Redesigning a nanobody against a PhoU domain-containing protein from Dictyobacter

Target, PhoU domain-containing protein (possibly one domain of it): MAGSQVAVLRQQIESICFSMNRGLSGLASGTARHTFIVHKHMELQSAQEQLAHVIGDEKSIVTMCEIYERSVVDG
Starting binder, a nanobody (VHH) of 116 residues: QVQLVESGGGLVQPGGRLRLSCAASGFPVTTADMQWYRQSPGTERELVAAIDAGSGITDYGDSVKGRFTISRDNAKTTVYLEMNSLKPEDTATYYCSAVRPPFLYWGRGTQVTVSS

Here is the predicted structure of the unmutated complex.
Amino acid sequence: MAGSQVAVLRQQIESICFSMNRGLSGLASGTARHTFIVHKHMELQSAQEQLAHVIGDEKSIVTMCEIYERSVVDG
Amino acid sequence: QVQLVESGGGLVQPGGRLRLSCAASGFPVTTADMQWYRQSPGTERELVAAIDAGSGITDYGDSVKGRFTISRDNAKTTVYLEMNSLKPEDTATYYCSAVRPPFLYWGRGTQVTVSS
Repeated sequence: MAGSQVAVLRQQIESICFSMNRGLSGLASGTARHTFIVHKHMELQSAQEQLAHVIGDEKSIVTMCEIYERSVVDG
Repeated sequence: QVQLVESGGGLVQPGGRLRLSCAASGFPVTTADMQWYRQSPGTERELVAAIDAGSGITDYGDSVKGRFTISRDNAKTTVYLEMNSLKPEDTATYYCSAVRPPFLYWGRGTQVTVSS
């Protein structure tokens, strides 16, 4: 249960980070870009909070940061 | 520890003005995308104004362009929203937000009520 739940939440965080990087490259307008950025970070925060319920606050934040940094480097 | 605290809301008559402040702690405001959002009951939060990290480029929602101005003062670690020519439709809870990827922070909000 916990291992499968963690894997699902990690995949969600990865998907959010990937879609954020792709979406930012296509946005030119100021308000649309800001709205997209905030909306994506709301999704990310929600997923990180769900992960925190399973593995705790500190580990979930470290996990999110590692995934985010990989998405910036690999994108 | 990041914290955002809004102030300056209140009751004002149509055509009036207010200045909202967002006191930020735990980071320099020039390192984050800073925004003001507003929300009325039963609606989604709506982007009012934004100021880019570093560059300071500003953007505004269509309904407030020409009436509202976002600014920041890094020395005071504060972001402002100057609201002029207020209308009843501007009635909402106003939230300050900051994006320092991958983190998003919200303040608790300050109420603005525009009513005769």

Residues are numbered sequentially along each chain as shown. Every structure and outcome described here was computed, and none was measured at the bench, so whether any of these designs truly binds is unknown.

The site lay mostly on helices of the target. Its residues were Thr31, Arg33, His34, Thr35, Ile37, Val38, His41, Met42, Leu44, Gln45, Ile61, Met64, Cys65 and Tyr68, with Gly30 in a neighbouring loop. It therefore mixed greasy side chains with two histidines and one positive charge. In the starting model, the binder's CDR3 covered the greasy end: Val99 met Ile37 and His41, Pro101 met His41 and Tyr68, Pro102 and Phe103 lay against Met64 and Cys65, and Leu104 touched His41 and Met42 while its backbone hydrogen-bonded to Gln45. The CDR2 residues Ala50, Asp52 and Asp59 gathered around His34. Gln35 in CDR1 and the framework residues Tyr37 and Trp106 rested on Val38, and Leu47, also framework, on Thr31.

The first variant carried Pro102→Tyr, in CDR3. The swap was predicted to be harmful, and the starting sequence remained the working design. Tyr102 kept the contacts of Pro102 with Met64, Cys65 and Tyr68 and added a hydrogen bond to the target's Glu69. Around it, however, Pro101 lost His41, and Phe103 lost Ile61 and Cys65. The larger ring probably cost its neighbours more than it gained.

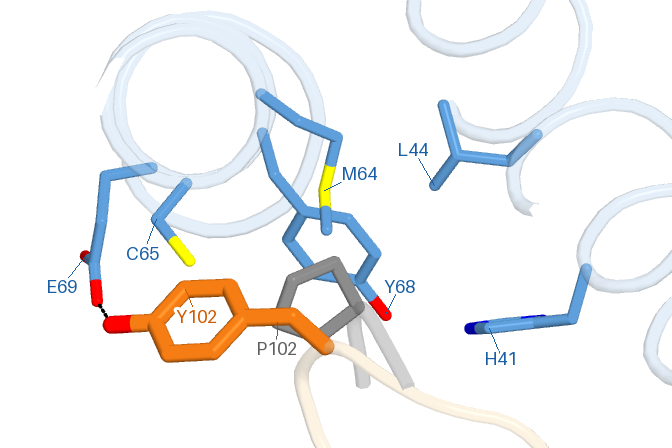
Pro102→Tyr, with the old side chain in gray, the new one in orange and target residues including Met64, Cys65, Tyr68 and Glu69 in blue. These views use one predicted model apiece and draw its polar contacts as dashes; the description keeps to bonds found in a majority of the models.

Next came Asp59→Leu + Val99→Tyr, in CDR2 and CDR3. This variant was predicted to bind far worse, and it was dropped. Asp59 had sat against Gly30 and His34, and Val99 against Ile37 and His41. The model could not place either new side chain reliably, so the contacts do not explain the drop or divide it between the swaps.

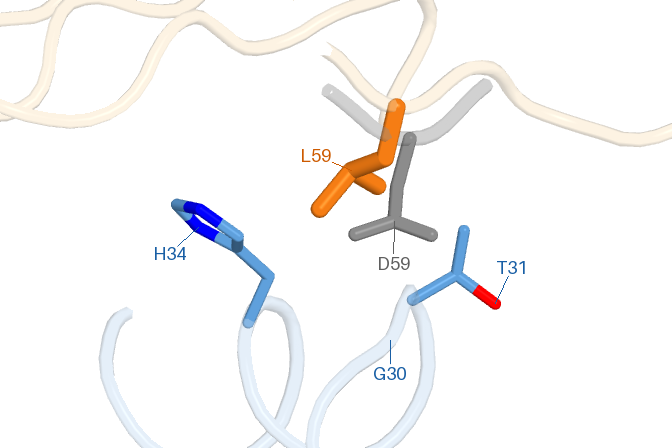
Asp59→Leu, shown with the target's Gly30, Thr31 and His34.

Val99→Thr + Pro102→Phe altered two CDR3 positions together. Predicted affinity fell heavily, and the working design stood. Threonine is close to valine in size but more polar, whereas phenylalanine is much bulkier than proline. Neither could be positioned with any certainty against the target, so the cause stays open.

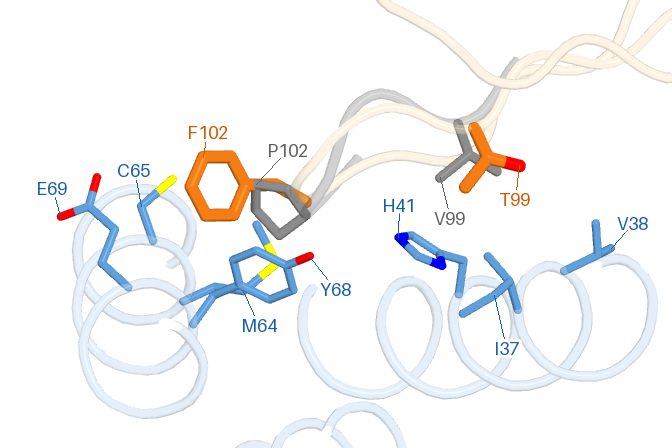
Val99→Thr and Pro102→Phe, shown with target residues including Ile37, His41, Met64 and Tyr68.

Asp52→Ser + Pro101→Ser was predicted to bind better, and it became the working design. Asp52, in CDR2, had hydrogen-bonded to His34, while Ser52 only grazed that residue. In CDR3, Ser101 kept the contacts of Pro101 with His41 and Tyr68 and added a hydrogen bond to His41. Pro102 lost its touch on Cys65. The new polar contact at His41 may have contributed, but the two swaps were not tested apart.

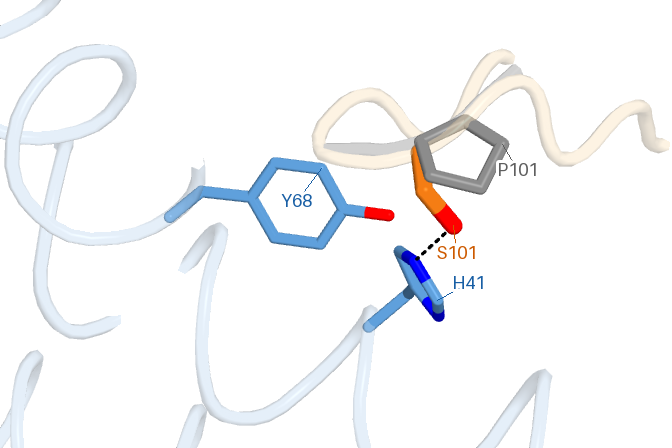
Pro101→Ser, shown with the target's His41 and Tyr68.

On that background, Ser52→Leu + Asp59→Asn was predicted to be harmless, with affinity about level, so the working design was kept. Leu52 made no more of His34 than Ser52 had. Asn59 stayed against Gly30 and Thr31 but gave up the contact and hydrogen bond that Asp59 had made with His34. Gln35 picked up a hydrogen bond to His34 instead, which may have offset the loss.

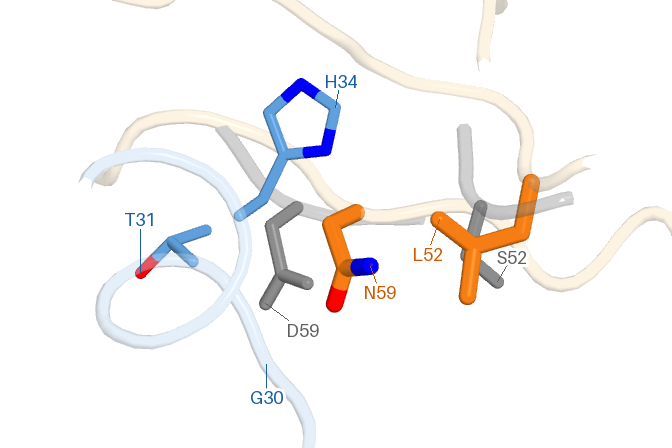
Ser52→Leu and Asp59→Asn, shown with the target's Gly30, Thr31 and His34.

Ile57→Asn + Pro102→Phe joined a CDR2 swap to a CDR3 one. It was predicted to be very harmful, and nothing was carried forward. Ile57 had only skimmed His34, and Asn57 held no lasting contact. Phe102 reached Met64, Cys65 and Tyr68, one residue more than Pro102 had, yet beside it the side chain of Ser101 lost His41 and Tyr68, leaving only a backbone hydrogen bond to His41. The bulk of phenylalanine may have disturbed its neighbour, though the pairing prevents a firm assignment.

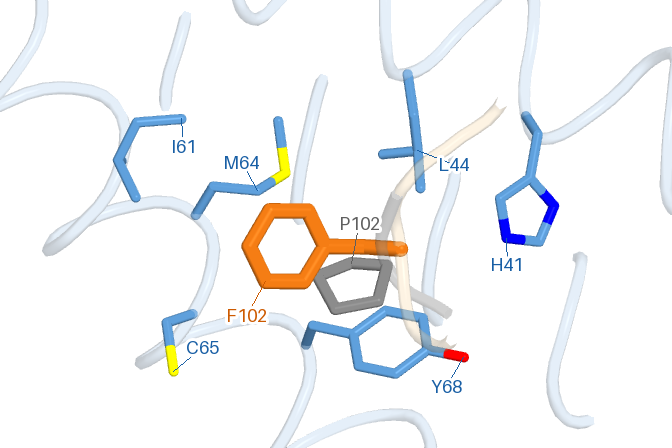
Pro102→Phe, shown with target residues including His41, Met64, Cys65 and Tyr68.

With Ile57→Thr + Leu104→Ile, predicted affinity rose, and this variant became the working design. Thr57 gave up the faint contact of Ile57 with His34. Ile104, in CDR3, kept His41, Met42 and the backbone hydrogen bond to Gln45, and it added side-chain contacts with Val38 and Gln45. The wider greasy contact at position 104 is a plausible source of the gain, but the share of Thr57 is unknown.

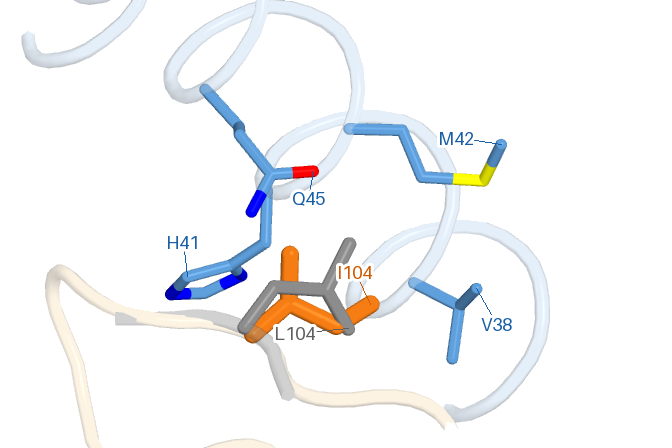
Leu104→Ile, shown with the target's Val38, His41, Met42 and Gln45.

Ala50→Leu, a single CDR2 swap, was predicted to bind worse and was not kept. Leu50 still touched His34, as Ala50 had. Nearby, Leu47 lost Thr31, and Asp59 gained Thr31 but lost Gly30 and its hydrogen bond to His34. A larger side chain seems to have crowded this spot.

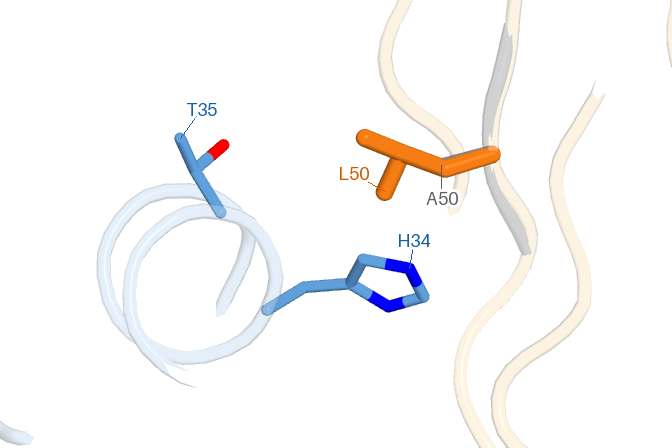
Ala50→Leu, with the old binder laid onto the new pose, shown with the target's His34 and Thr35.

In CDR1, Asp33→Tyr was predicted to be harmful, so Asp33 stayed. Asp33 had barely reached Ile37, and Tyr33 made a fuller contact there. Leu47 also gained His34, while Gln35 lost Val38. The swap removed a negative charge from the neighbourhood of the target's Arg33, which may have outweighed the added aromatic contact.

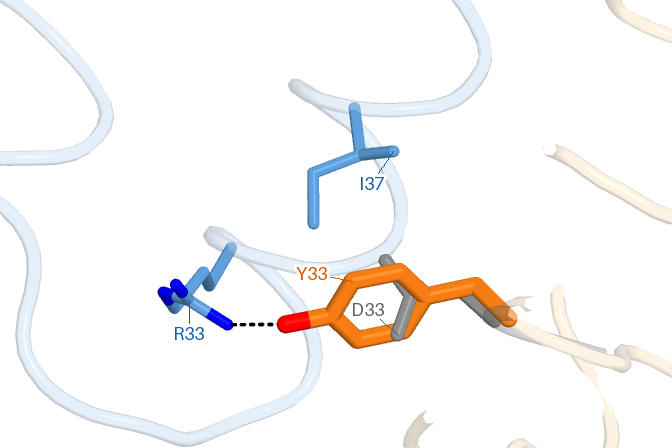
Asp33→Tyr, shown with the target's Arg33 and Ile37.

Ala50→Thr returned to position 50 with a smaller, polar side chain than leucine. It too was predicted to bind worse, and the working design did not change. Thr50 kept the contact with His34, but Asp59 lost both its contact and its hydrogen bond there, gaining only Thr31. Even this modest increase in size appears to have been unwelcome.

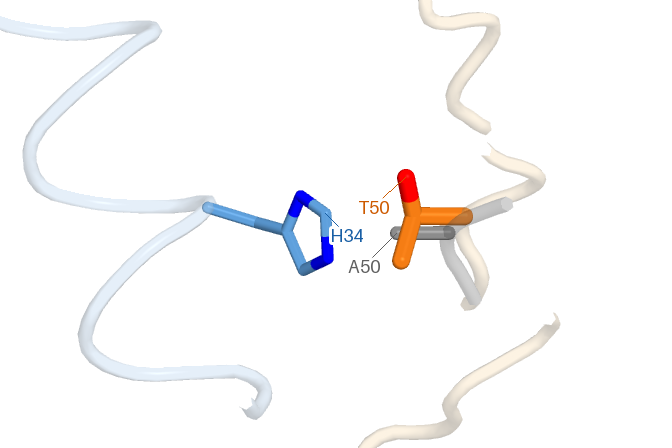
Ala50→Thr, shown with the target's His34.

For Asp59→Lys + Val99→Tyr, predicted affinity fell steeply, and the variant was set aside. Asp59 had touched Gly30 and hydrogen-bonded to His34, and Val99 had met Ile37 and His41. Lysine reverses the charge at position 59, and tyrosine is far larger than valine, but the model settled on no dependable position for either. The contacts offer no explanation.

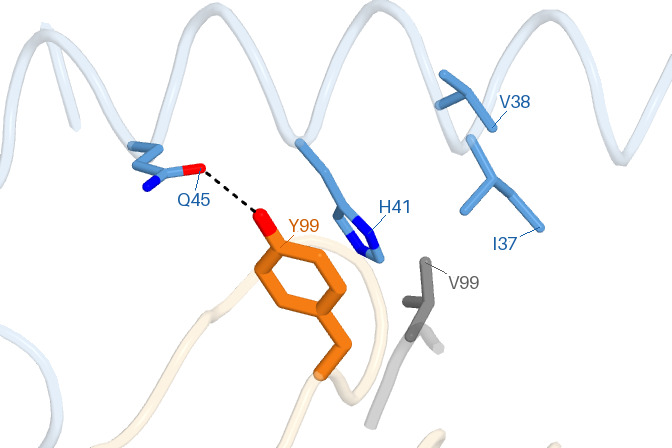
Val99→Tyr, shown with the target's Ile37, Val38, His41 and Gln45.

Asp33→Glu + Ser101→Val was predicted to be strongly harmful, and both original residues were retained. Glu33 kept the negative charge and formed a hydrogen bond to His34. Val101 still touched Tyr68 but lost His41 altogether, including the hydrogen bond made by Ser101. Valine cannot form that side-chain bond, a likely part of the cost, although Glu33 cannot be cleared.

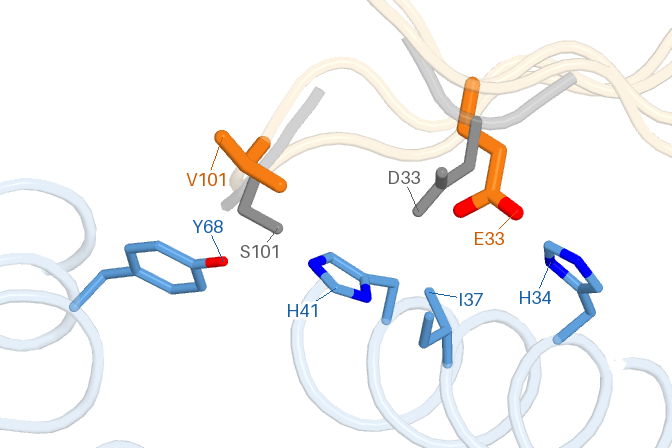
Asp33→Glu and Ser101→Val, shown with the target's His34, Ile37, His41 and Tyr68.

Pro102→Gly + Phe103→Arg, side by side in CDR3, was predicted to bind far worse, and the working design held. Gly102 made only passing contacts where Pro102 had rested on Met64, Cys65 and Tyr68. Arg103 kept Met64 but lost Ile61 and Cys65, and Ser101 lost both His41 and Tyr68. A charged side chain in place of an aromatic one probably suited this greasy patch poorly, though the loss cannot be split between the two swaps.

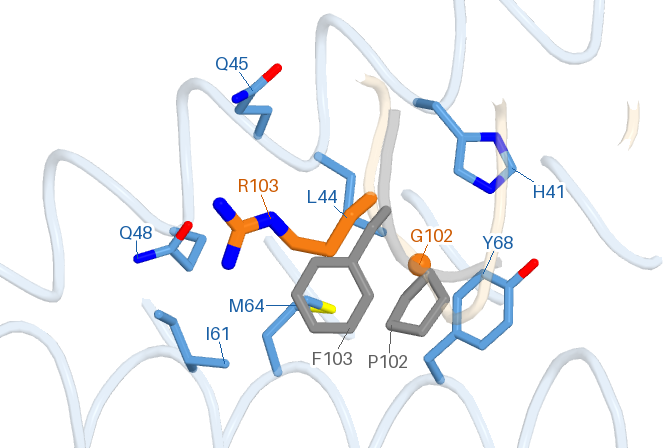
Pro102→Gly and Phe103→Arg, shown with target residues including His41, Ile61, Met64 and Tyr68.

Ala50→Gln + Asp59→Gln put the same residue at two CDR2 positions. The pair was predicted to be very harmful and went no further. Gln50 touched His34 and hydrogen-bonded to it, and Gln59 bonded to the backbone of Thr31. In exchange, the contacts of Asp59 with His34 were gone, and Val99 lost Ile37. Extra hydrogen bonds did not rescue the variant, and the added bulk at position 50 may be one reason.

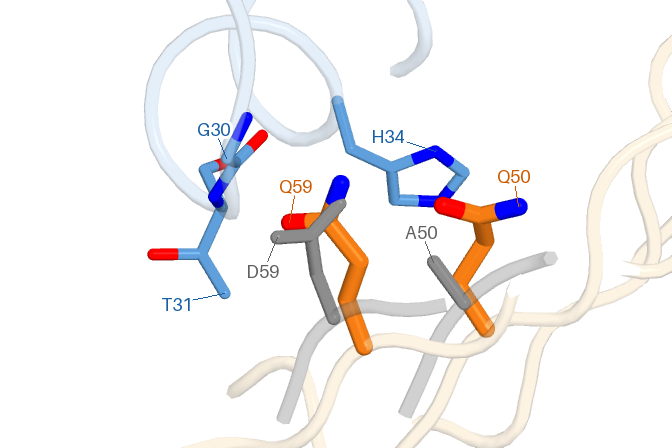
Ala50→Gln and Asp59→Gln, shown with the target's Gly30, Thr31 and His34.

Ala50→Gly took away the side chain at position 50. This variant was predicted to bind better and became the working design. Gly50 scarcely met His34, and Asp59 lost its hydrogen bond there. Meanwhile Asp33 formed a salt bridge with Arg33, and Gln35 gained both a contact and a hydrogen bond with His34. The smaller residue may have let these neighbours approach.

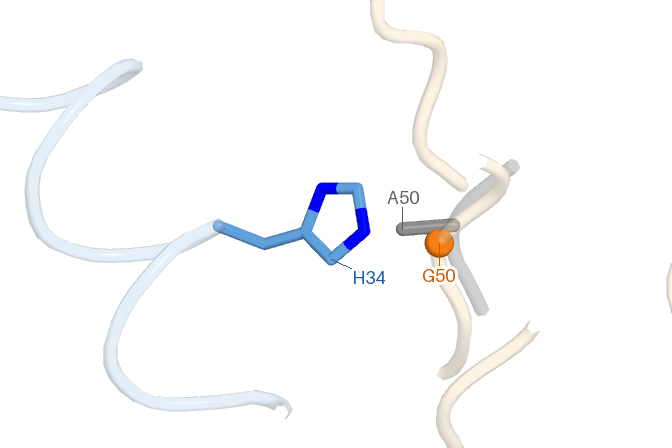
Ala50→Gly, shown with the target's His34.

Gln35→Trp, in CDR1, was predicted to be severely harmful, and Gln35 was kept. Trp35 touched His34, Ile37 and Val38, one residue more than glutamine had. It lost the hydrogen bond to His34, however, as Asp33 lost its salt bridge with Arg33 and Leu47 its contact with Thr35. The large ring probably displaced better-matched polar contacts.

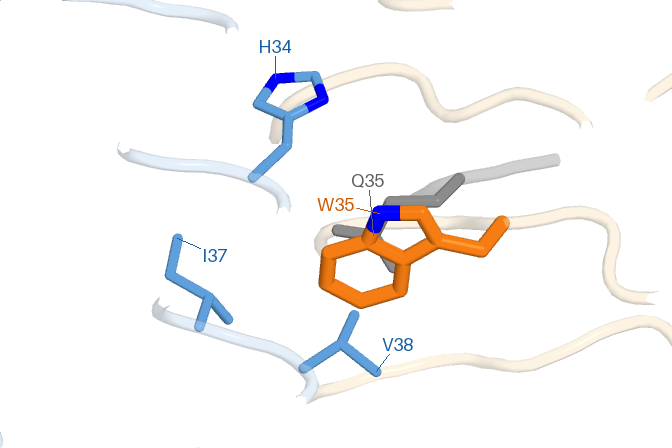
Gln35→Trp, shown with the target's His34, Ile37 and Val38.

The best design overall was therefore the Ala50→Gly variant, which differed from the start by Ala50→Gly, Asp52→Ser, Ile57→Thr, Pro101→Ser and Leu104→Ile. It was predicted to bind far better than the starting design, with a confidently modelled interface.

Final binder: QVQLVESGGGLVQPGGRLRLSCAASGFPVTTADMQWYRQSPGTERELVAGISAGSGTTDYGDSVKGRFTISRDNAKTTVYLEMNSLKPEDTATYYCSAVRSPFIYWGRGTQVTVSS

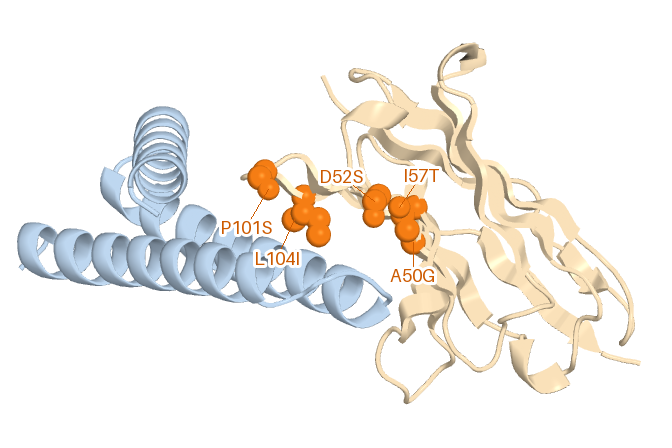
The whole final complex, with the target in pale blue, the binder in pale orange and the side chains that differ from the start as orange spheres.

For this target, the predictions favor a compact, greasy CDR3 with one well-placed polar residue. Phe103 covered Ile61, Met64 and Cys65, and Ile104 covered Val38, His41, Met42 and Gln45. Ser101 served His41 and Tyr68. Pro102 is best left alone: tyrosine by itself was predicted to be harmful, and phenylalanine and glycine appeared only in poor pairs. Val99 also looks worth keeping, though its threonine and tyrosine swaps were always tested with another change.

Around His34 and Arg33, the predictions favor small and polar side chains. Position 50 gave the clearest lesson, since glycine was predicted to be better than alanine, while leucine and threonine were each worse. Gln35 should stay, and Asp33 suits the positive charge of Arg33, with tyrosine there predicted to be worse. Asp59 is a sound default: asparagine was tolerated alongside Ser52→Leu, whereas leucine, lysine and glutamine occurred only in failing pairs. Positions 52 and 57 touched the target little, so their serine and threonine remain less certain contributors. What the predictions advise against is bulk at positions 35, 50 and 102 and, more tentatively, charge at 103, even when the new side chain gains a contact of its own.